Mutating a nanobody against a schistosome XRCC4 domain protein

The target was the XRCC4 N-terminal domain-containing protein of Schistosoma rodhaini.

Target sequence: MQIKLCGDAKISGYTVIFVYHENSISITAIKNGLWHTVVDSAKLDELCDLVKQTRNQYTQNLSESFSSSDPSSCFTLREEGANLNFVWSKEIKKGIKVSIYILNAILDHLRMFSLTTFI

Starting nanobody, numbered sequentially like the target: QVQLQESGGGLVQAGGSLRVSCAASGRVGPIKLMAWFRQAPGKEREFLAAMFDDTTPFYGDSVRGRFTISRDYAKNSVDLQLDGLRPEDTAVYYCAAIADRPGGSSGDPAVYWGQGTQVTVSS

Co-folded model of the target and the binder:
Amino acid sequence: MQIKLCGDAKISGYTVIFVYHENSISITAIKNGLWHTVVDSAKLDELCDLVKQTRNQYTQNLSESFSSSDPSSCFTLREEGANLNFVWSKEIKKGIKVSIYILNAILDHLRMFSLTTFI
Amino acid sequence: QVQLQESGGGLVQAGGSLRVSCAASGRVGPIKLMAWFRQAPGKEREFLAAMFDDTTPFYGDSVRGRFTISRDYAKNSVDLQLDGLRPEDTAVYYCAAIADRPGGSSGDPAVYWGQGTQVTVSS
Repeated sequence: MQIKLCGDAKISGYTVIFVYHENSISITAIKNGLWHTVVDSAKLDELCDLVKQTRNQYTQNLSESFSSSDPSSCFTLREEGANLNFVWSKEIKKGIKVSIYILNAILDHLRMFSLTTFI
Repeated sequence: QVQLQESGGGLVQAGGSLRVSCAASGRVGPIKLMAWFRQAPGKEREFLAAMFDDTTPFYGDSVRGRFTISRDYAKNSVDLQLDGLRPEDTAVYYCAAIADRPGGSSGDPAVYWGQGTQVTVSS
């Protein structure tokens, strides 16, 4: 049985949803369309190693930060062409603007299939 | 190939309720997310609600508390219950699904859209 964590937040006018399921994190941003990416298990291990956290620590921290319970966390979404760049960063020292990237991912704009194209 | 079909739209008086349904058919891989949107004439498409992995609902700000997304396993559909309807809710309601492409590798997701169902709310 897999532990499942999820959360949602408003970021830059998008509804952003994360889901941790089956050892991967899915990130979906929604406004007038859908943007999506998956941080697979291998990439998640790399991220955990970079920030010196276990997978449980990493995913719990993400869940808590999305709920706005960590004032040192910052989430941004920036438009990059048709895609979105999602960044989760954390301030390291109070009063000094030094932050580390906890997650930096490109959410791909999901193309719409037209039903007339299939008919 | 995934096909989505909306149903349940119609004409209703203000204050009334409707239930719209979205059924998926065709060669469907695991659906990661089913979502409802709407679009009124001259406006951008607006997110209403989503259900991830058939279990977890998420709502847009403008409809929180009035609309309820749910899964109907018997009909293999994702429904949106529309309560407290107002004339400004008049729009075409679309469902969308994120699923892997037919014949593609796992992790190759695409979005599939239905044709929409009209909801008209009169004064």

Nothing was measured at the bench, and every structure and outcome below is a computed prediction.

The first step was F52L/A96L/A110L. In the binder, Phe52 of CDR2 rested on target Val19, while in CDR3 Ala96 grazed target Leu34 and Ala110 grazed target Leu110 and Phe113. Of the two designs, the starting nanobody was predicted to be the better binder by far. The variant could not be placed reliably on the target. An enlarged alanine site may have caused crowding, but this step could not single out a mutation.

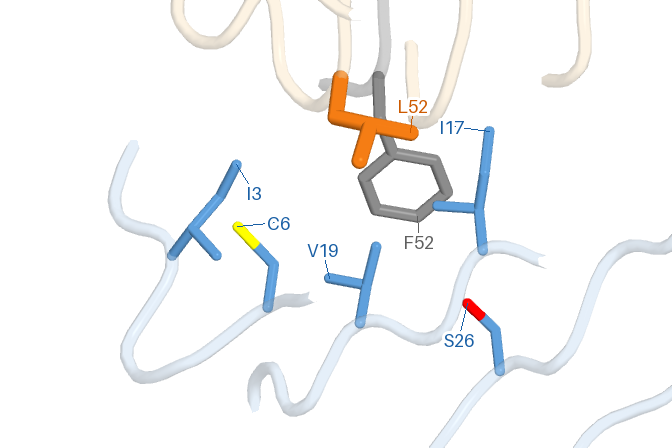
F52L near target Ile17 and Val19, with the old side chain gray, the new one orange and target residues blue. Only one of the repeated predictions is pictured each time, with dashes for its possible hydrogen bonds; the text follows the consensus of the predictions, so the two can differ.

Next came D53E, at a CDR2 aspartate with no consistent target contact. The model registered no change from the current lead, which was still the starting design. The longer glutamate just reached target His21, probably too lightly to matter.

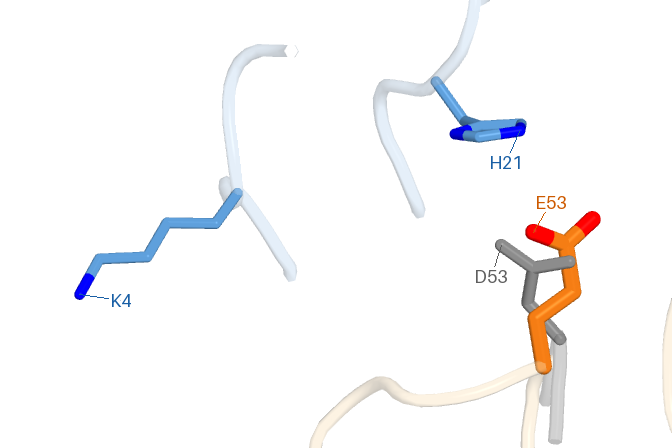
D53E with target Lys4 and His21.

K32L replaced a CDR1 lysine that brushed target His36. This mutation made no difference to predicted binding. Leucine brushed both His21 and His36 of the target, so a charged and a nonpolar side chain seemed equally acceptable at this marginal position.

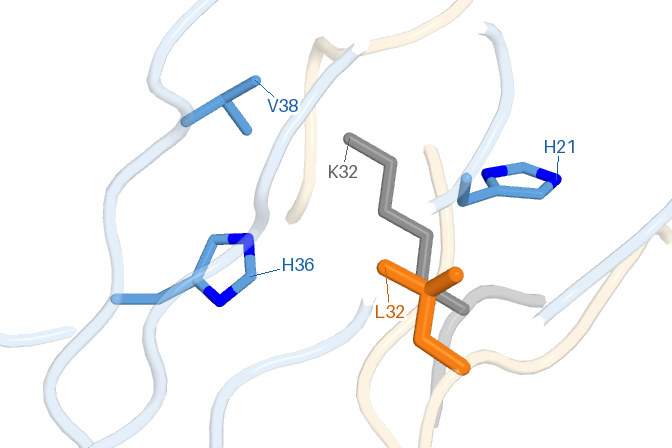
K32L with target His21, His36 and Val38.

V111F changed a CDR3 valine nestled against target Leu34, Leu110 and Arg111. The binder with this mutation was predicted to underperform the current lead. No dependable complex emerged, suggesting that the aromatic ring was hard to accommodate where valine had sat.

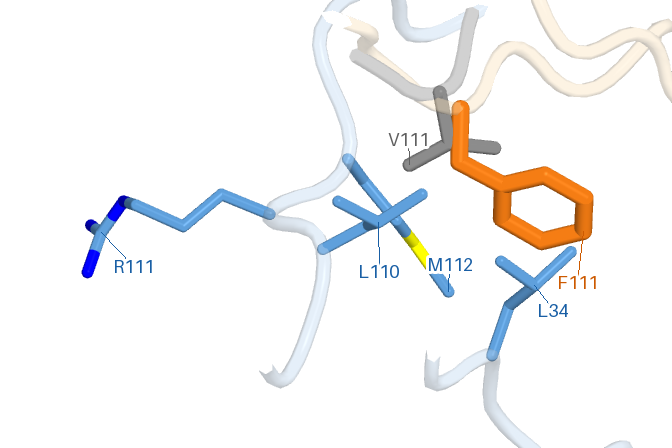
V111F with target Leu34, Leu110 and Arg111.

Y112R altered the next CDR3 residue, a tyrosine lying against target Phe113. Following this mutation, the target was expected to be bound about as well as before. Arginine kept the contact, plausibly because its long side chain and flat guanidinium group can also lie along an aromatic ring.

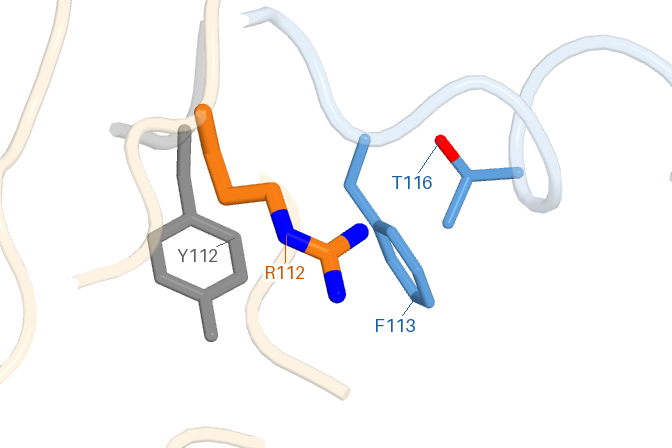
Y112R with target Phe113 and Thr116.

F52M exchanged the CDR2 ring on target Val19 for a flexible, nonpolar chain. With this substitution, modelled binding was comparable to that of the current lead. Methionine still covered Val19, so a ring appeared unnecessary. Elsewhere, binder Arg101 met target Phe113, while binder Arg45 lost its hydrogen bond to the backbone of target Asn32.

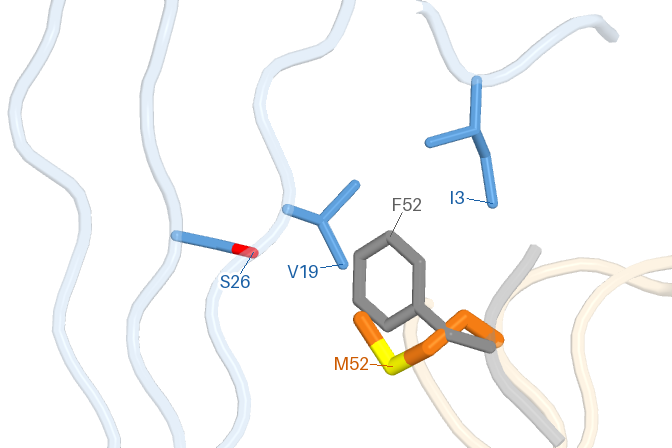
F52M with target Ile3, Val19 and Ser26.

F52N/T56L changed both that phenylalanine and a CDR2 threonine that skimmed target Cys6. Between this variant and the current lead, the predictions favored neither. Asn52 only skimmed target Cys6 and Val19, and Leu56 stayed in slight contact with Cys6. In the framework, Phe37 gained contact with target Gly33 and Glu44 hydrogen-bonded to target Asn32. Either the packing at binder position 52 mattered little or these gains offset its loss.

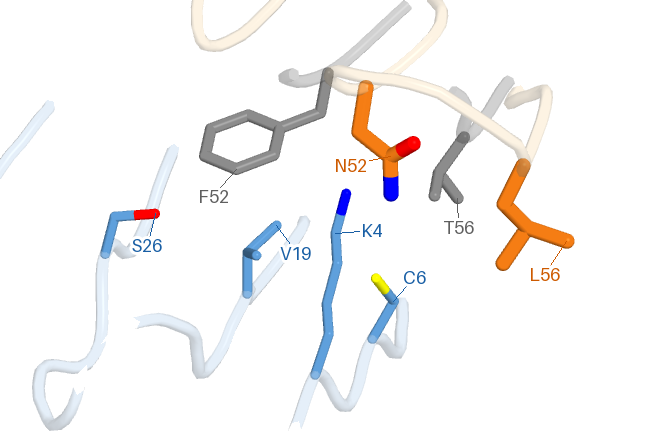
F52N/T56L with target Lys4, Cys6 and Val19.

F58Y/A96M followed. Phe58 of CDR2 had lain across target Asp8 and Ile17, and Ala96 of CDR3 at the edge of target Leu34. The computed result was a large regression from the current lead. The model found no convincing arrangement for the complex. Both mutations added bulk, and either the tyrosine hydroxyl or the long methionine could have been responsible.

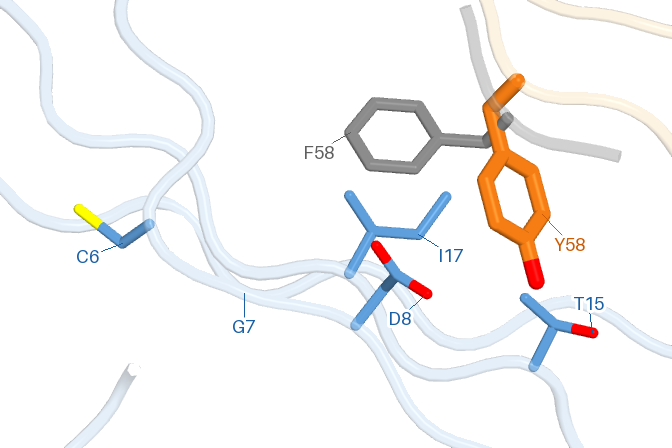
F58Y with target Asp8, Thr15 and Ile17.

F52Y added a hydroxyl to the CDR2 ring on target Val19. The mutation left the nanobody binding no differently in the prediction. Tyrosine retained that contact and formed a hydrogen bond to target Ser26. A new hydrogen bond often just replaces one to water, which may explain why it brought no gain.

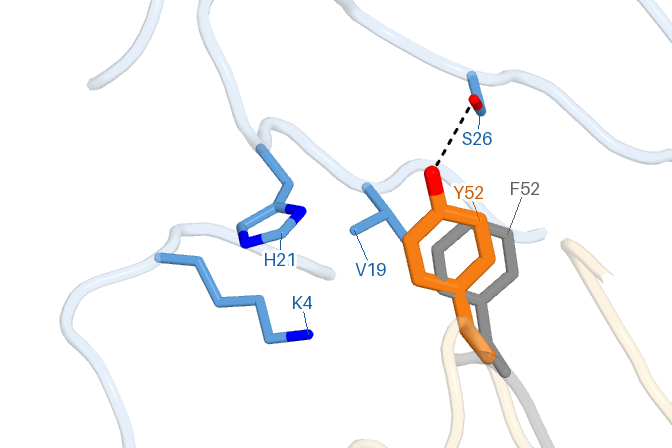
F52Y with target Val19, His21 and Ser26.

L33I/V111F paired a mutation at CDR1 Leu33, which lightly touched target Thr28, with phenylalanine in place of the CDR3 valine against target Leu34, Leu110 and Arg111. This binder was predicted to match the current lead. It sat in a shifted orientation, with Ile33 more firmly on target Thr28 and Phe111 against target Asp108 and Leu110. Other contacts were traded: target Thr15 passed from binder Phe47 to Phe58, and binder Ile98 and Tyr112 left target Leu110 and Phe113, respectively. Since V111F alone had fared worse, L33I apparently compensated, perhaps by favoring an orientation with room for the ring.

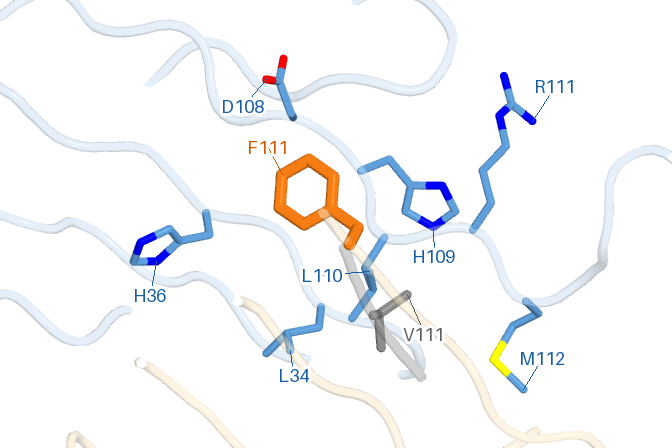
V111F with target Leu34, Asp108 and Leu110.

A96I enlarged only the CDR3 alanine bordering target Leu34. After this mutation, the target was expected to be bound less well than by the current lead. The placement of the binder again became uncertain. With the position now isolated, the likely reading was that it had little spare room, which also fitted the earlier variants carrying leucine or methionine there.

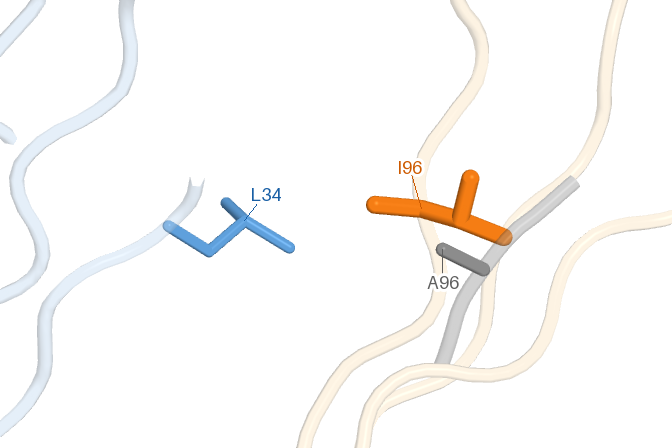
A96I with target Leu34.

D54G removed the side chain of a CDR2 aspartate that had no lasting contact with the target. With this change, binding was predicted to be better, and the variant became the current lead. Gly54 made no steady contact either, so its contacts did not explain the gain. Glycine may have eased the turn of the loop, or losing a negative charge may have helped.

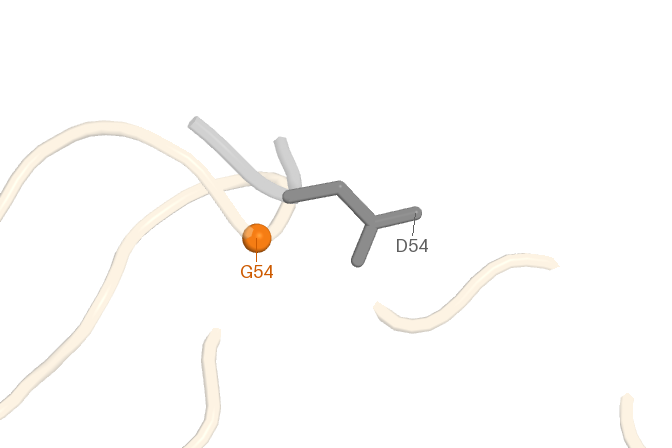
D54G, with no target residue close enough to be drawn.

F52V/I98V/P109Y was made on this new background, in which binder Phe52 contacted target Ile3, Val19 and His21. In CDR3, Ile98 lay against target Leu34 and Leu110, and Pro109 against target His36. Of the two designs, the variant was the better predicted binder, and all three mutations were carried forward. Val52 only grazed target Ile3 and Val19, Val98 kept target Leu110, and Tyr109 lay on target His36. Binder Gln1 reached target Leu115, and binder Val111 gained a main-chain hydrogen bond with target Arg111. CDR3 may have settled more closely onto the target, though no single mutation could be credited.

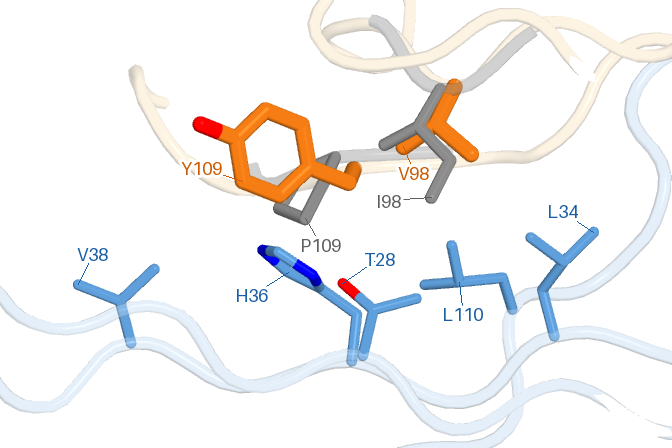
I98V/P109Y with target Leu34, His36, Val38 and Leu110.

P30G/V111S came next. Pro30 of CDR1 made no regular target contact, whereas Val111 of CDR3 touched target Leu34 and Leu110 and shared main-chain hydrogen bonds with target Arg111 and Phe113. The model reported an improvement, and this variant became the current lead. Gly30 likewise had no steady contact. Ser111 kept the main-chain bonds and the Leu110 contact, and its hydroxyl bonded to the backbone of target Leu110 and Arg111. Binder Phe47 also gained a main-chain bond with target Lys31, and binder Val98 added contacts with target Leu34 and His36. A small polar side chain plausibly suited the exposed backbone of this target loop, although P30G may have contributed.

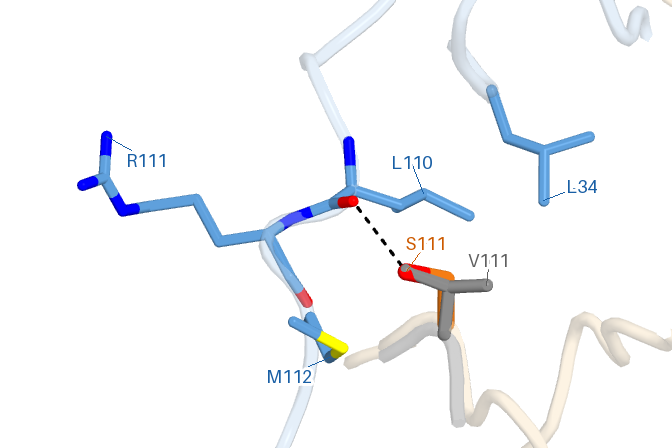
V111S with target Leu34, Leu110 and Arg111.

F58L/A96M/P102G altered CDR2 Phe58, on target Asp8 and Ile17, together with two CDR3 residues: Ala96 beside target Leu34, and Pro102, which now rested on target Phe113. These mutations made predicted binding far worse. No trustworthy complex was obtained. Enlarging Ala96 was already suspect, but losing the aromatic ring or the rigid proline could also have hurt.

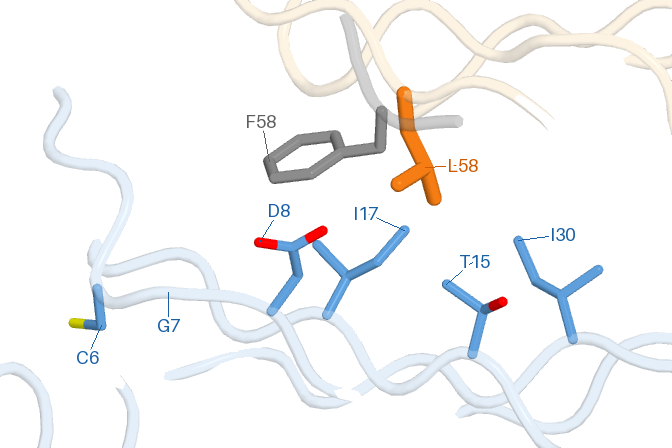
F58L with target Asp8, Thr15, Ile17 and Ile30.

L33V/F58V/S111T put branched side chains at three binder positions. Leu33 of CDR1 had by now settled on target Thr28, Phe58 of CDR2 covered target Asp8 and Ile17, and Ser111 of CDR3 was hydrogen-bonded to the loop around target Arg111. This binder was predicted to fall far short of the current lead. Its orientation shifted. Val33 touched target Thr28 and Leu34, and Val58 kept the partners of the old ring, but Thr111 left the loop to contact target Leu34 and bond to its backbone. Binder Phe47 lost its bond to target Lys31, and binder Phe37 and Val98 left target Leu34 and Leu110, respectively. Losing the backbone pairing was a plausible cause, though it could not be assigned to one mutation.

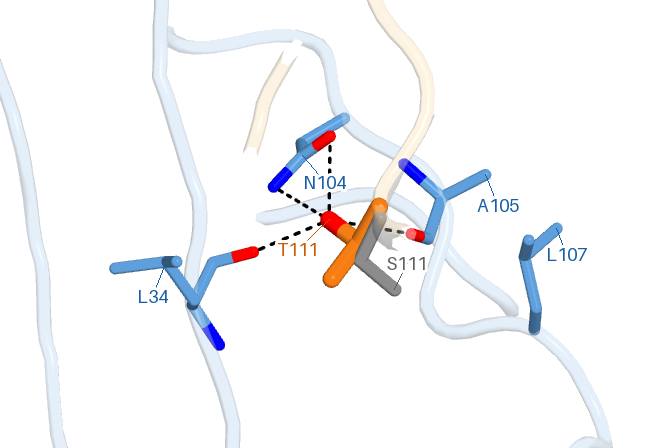
S111T with target Leu34, Asn104 and Leu107, the old binder laid onto the new pose.

S111L changed only the CDR3 serine bonded to the backbone of target Leu110, Arg111 and Phe113. Following this mutation, the target was expected to be bound far less well than by the current lead. Leucine contacted target Leu34 and Leu110 and kept the main-chain bond to Phe113, but the bonds to Leu110 and Arg111 disappeared. Binder Asp61 lost its salt bridge with target Lys10, and new polar contacts, including a salt bridge from binder Asp53 to target Lys4, evidently did not compensate. This isolated mutation suggested that hydrogen bonding in a small space served the site better than hydrophobic bulk.

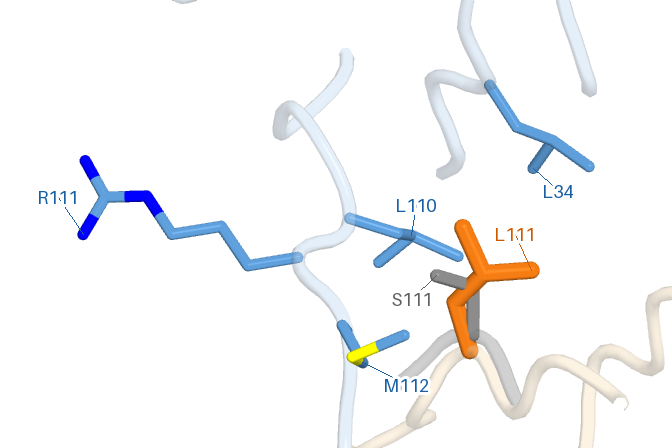
S111L with target Leu34, Leu110, Arg111 and Met112.

The best design overall was therefore P30G/F52V/D54G/I98V/P109Y/V111S. It was predicted to bind far better than the starting nanobody, and its interface was modelled with confidence.

Final sequence: QVQLQESGGGLVQAGGSLRVSCAASGRVGGIKLMAWFRQAPGKEREFLAAMVDGTTPFYGDSVRGRFTISRDYAKNSVDLQLDGLRPEDTAVYYCAAVADRPGGSSGDYASYWGQGTQVTVSS

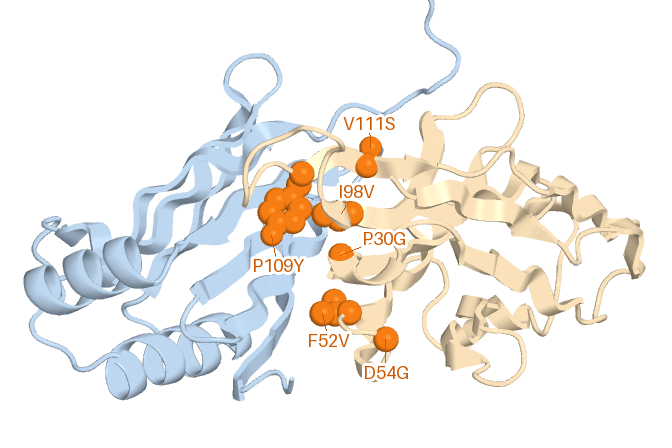
The whole final complex, with the target pale blue, the binder pale orange and side chains that differ from the start as orange spheres.

For this target, the predictions favored a binder that covered the strands with nonpolar side chains and paired with the backbone of the loop from Leu110 to Phe113. Binder position 111 did best with serine, whose small hydroxyl side chain supplemented the main-chain bonds. Around it in CDR3, Val98 lay on target Leu34, His36 and Leu110, and Tyr109 on target His36, Val38 and Leu110. Binder Pro102 and Tyr112 met target Phe113, and arginine had also served at position 112.

The framework carried much of the remaining interface. Its Phe37 and Phe47 covered target Ile30 along with Leu34 and Thr15, and its Trp113 covered target Met112. Binder Arg45 and Phe47 bonded to the backbone of target Asn32 and Lys31, and binder Asp61 supplied a negative charge for target Lys10. These framework residues were never mutated, so only their contacts argued for them. Binder position 52 accepted varied side chains, and glycine was favored at 54.

The predictions argued against enlarging binder Ala96 and against bulk at position 111, where phenylalanine was tolerated only alongside L33I and with a shifted orientation. They also favored keeping binder Phe58 over target Asp8 and Ile17, though less firmly, since it was only ever replaced together with other mutations.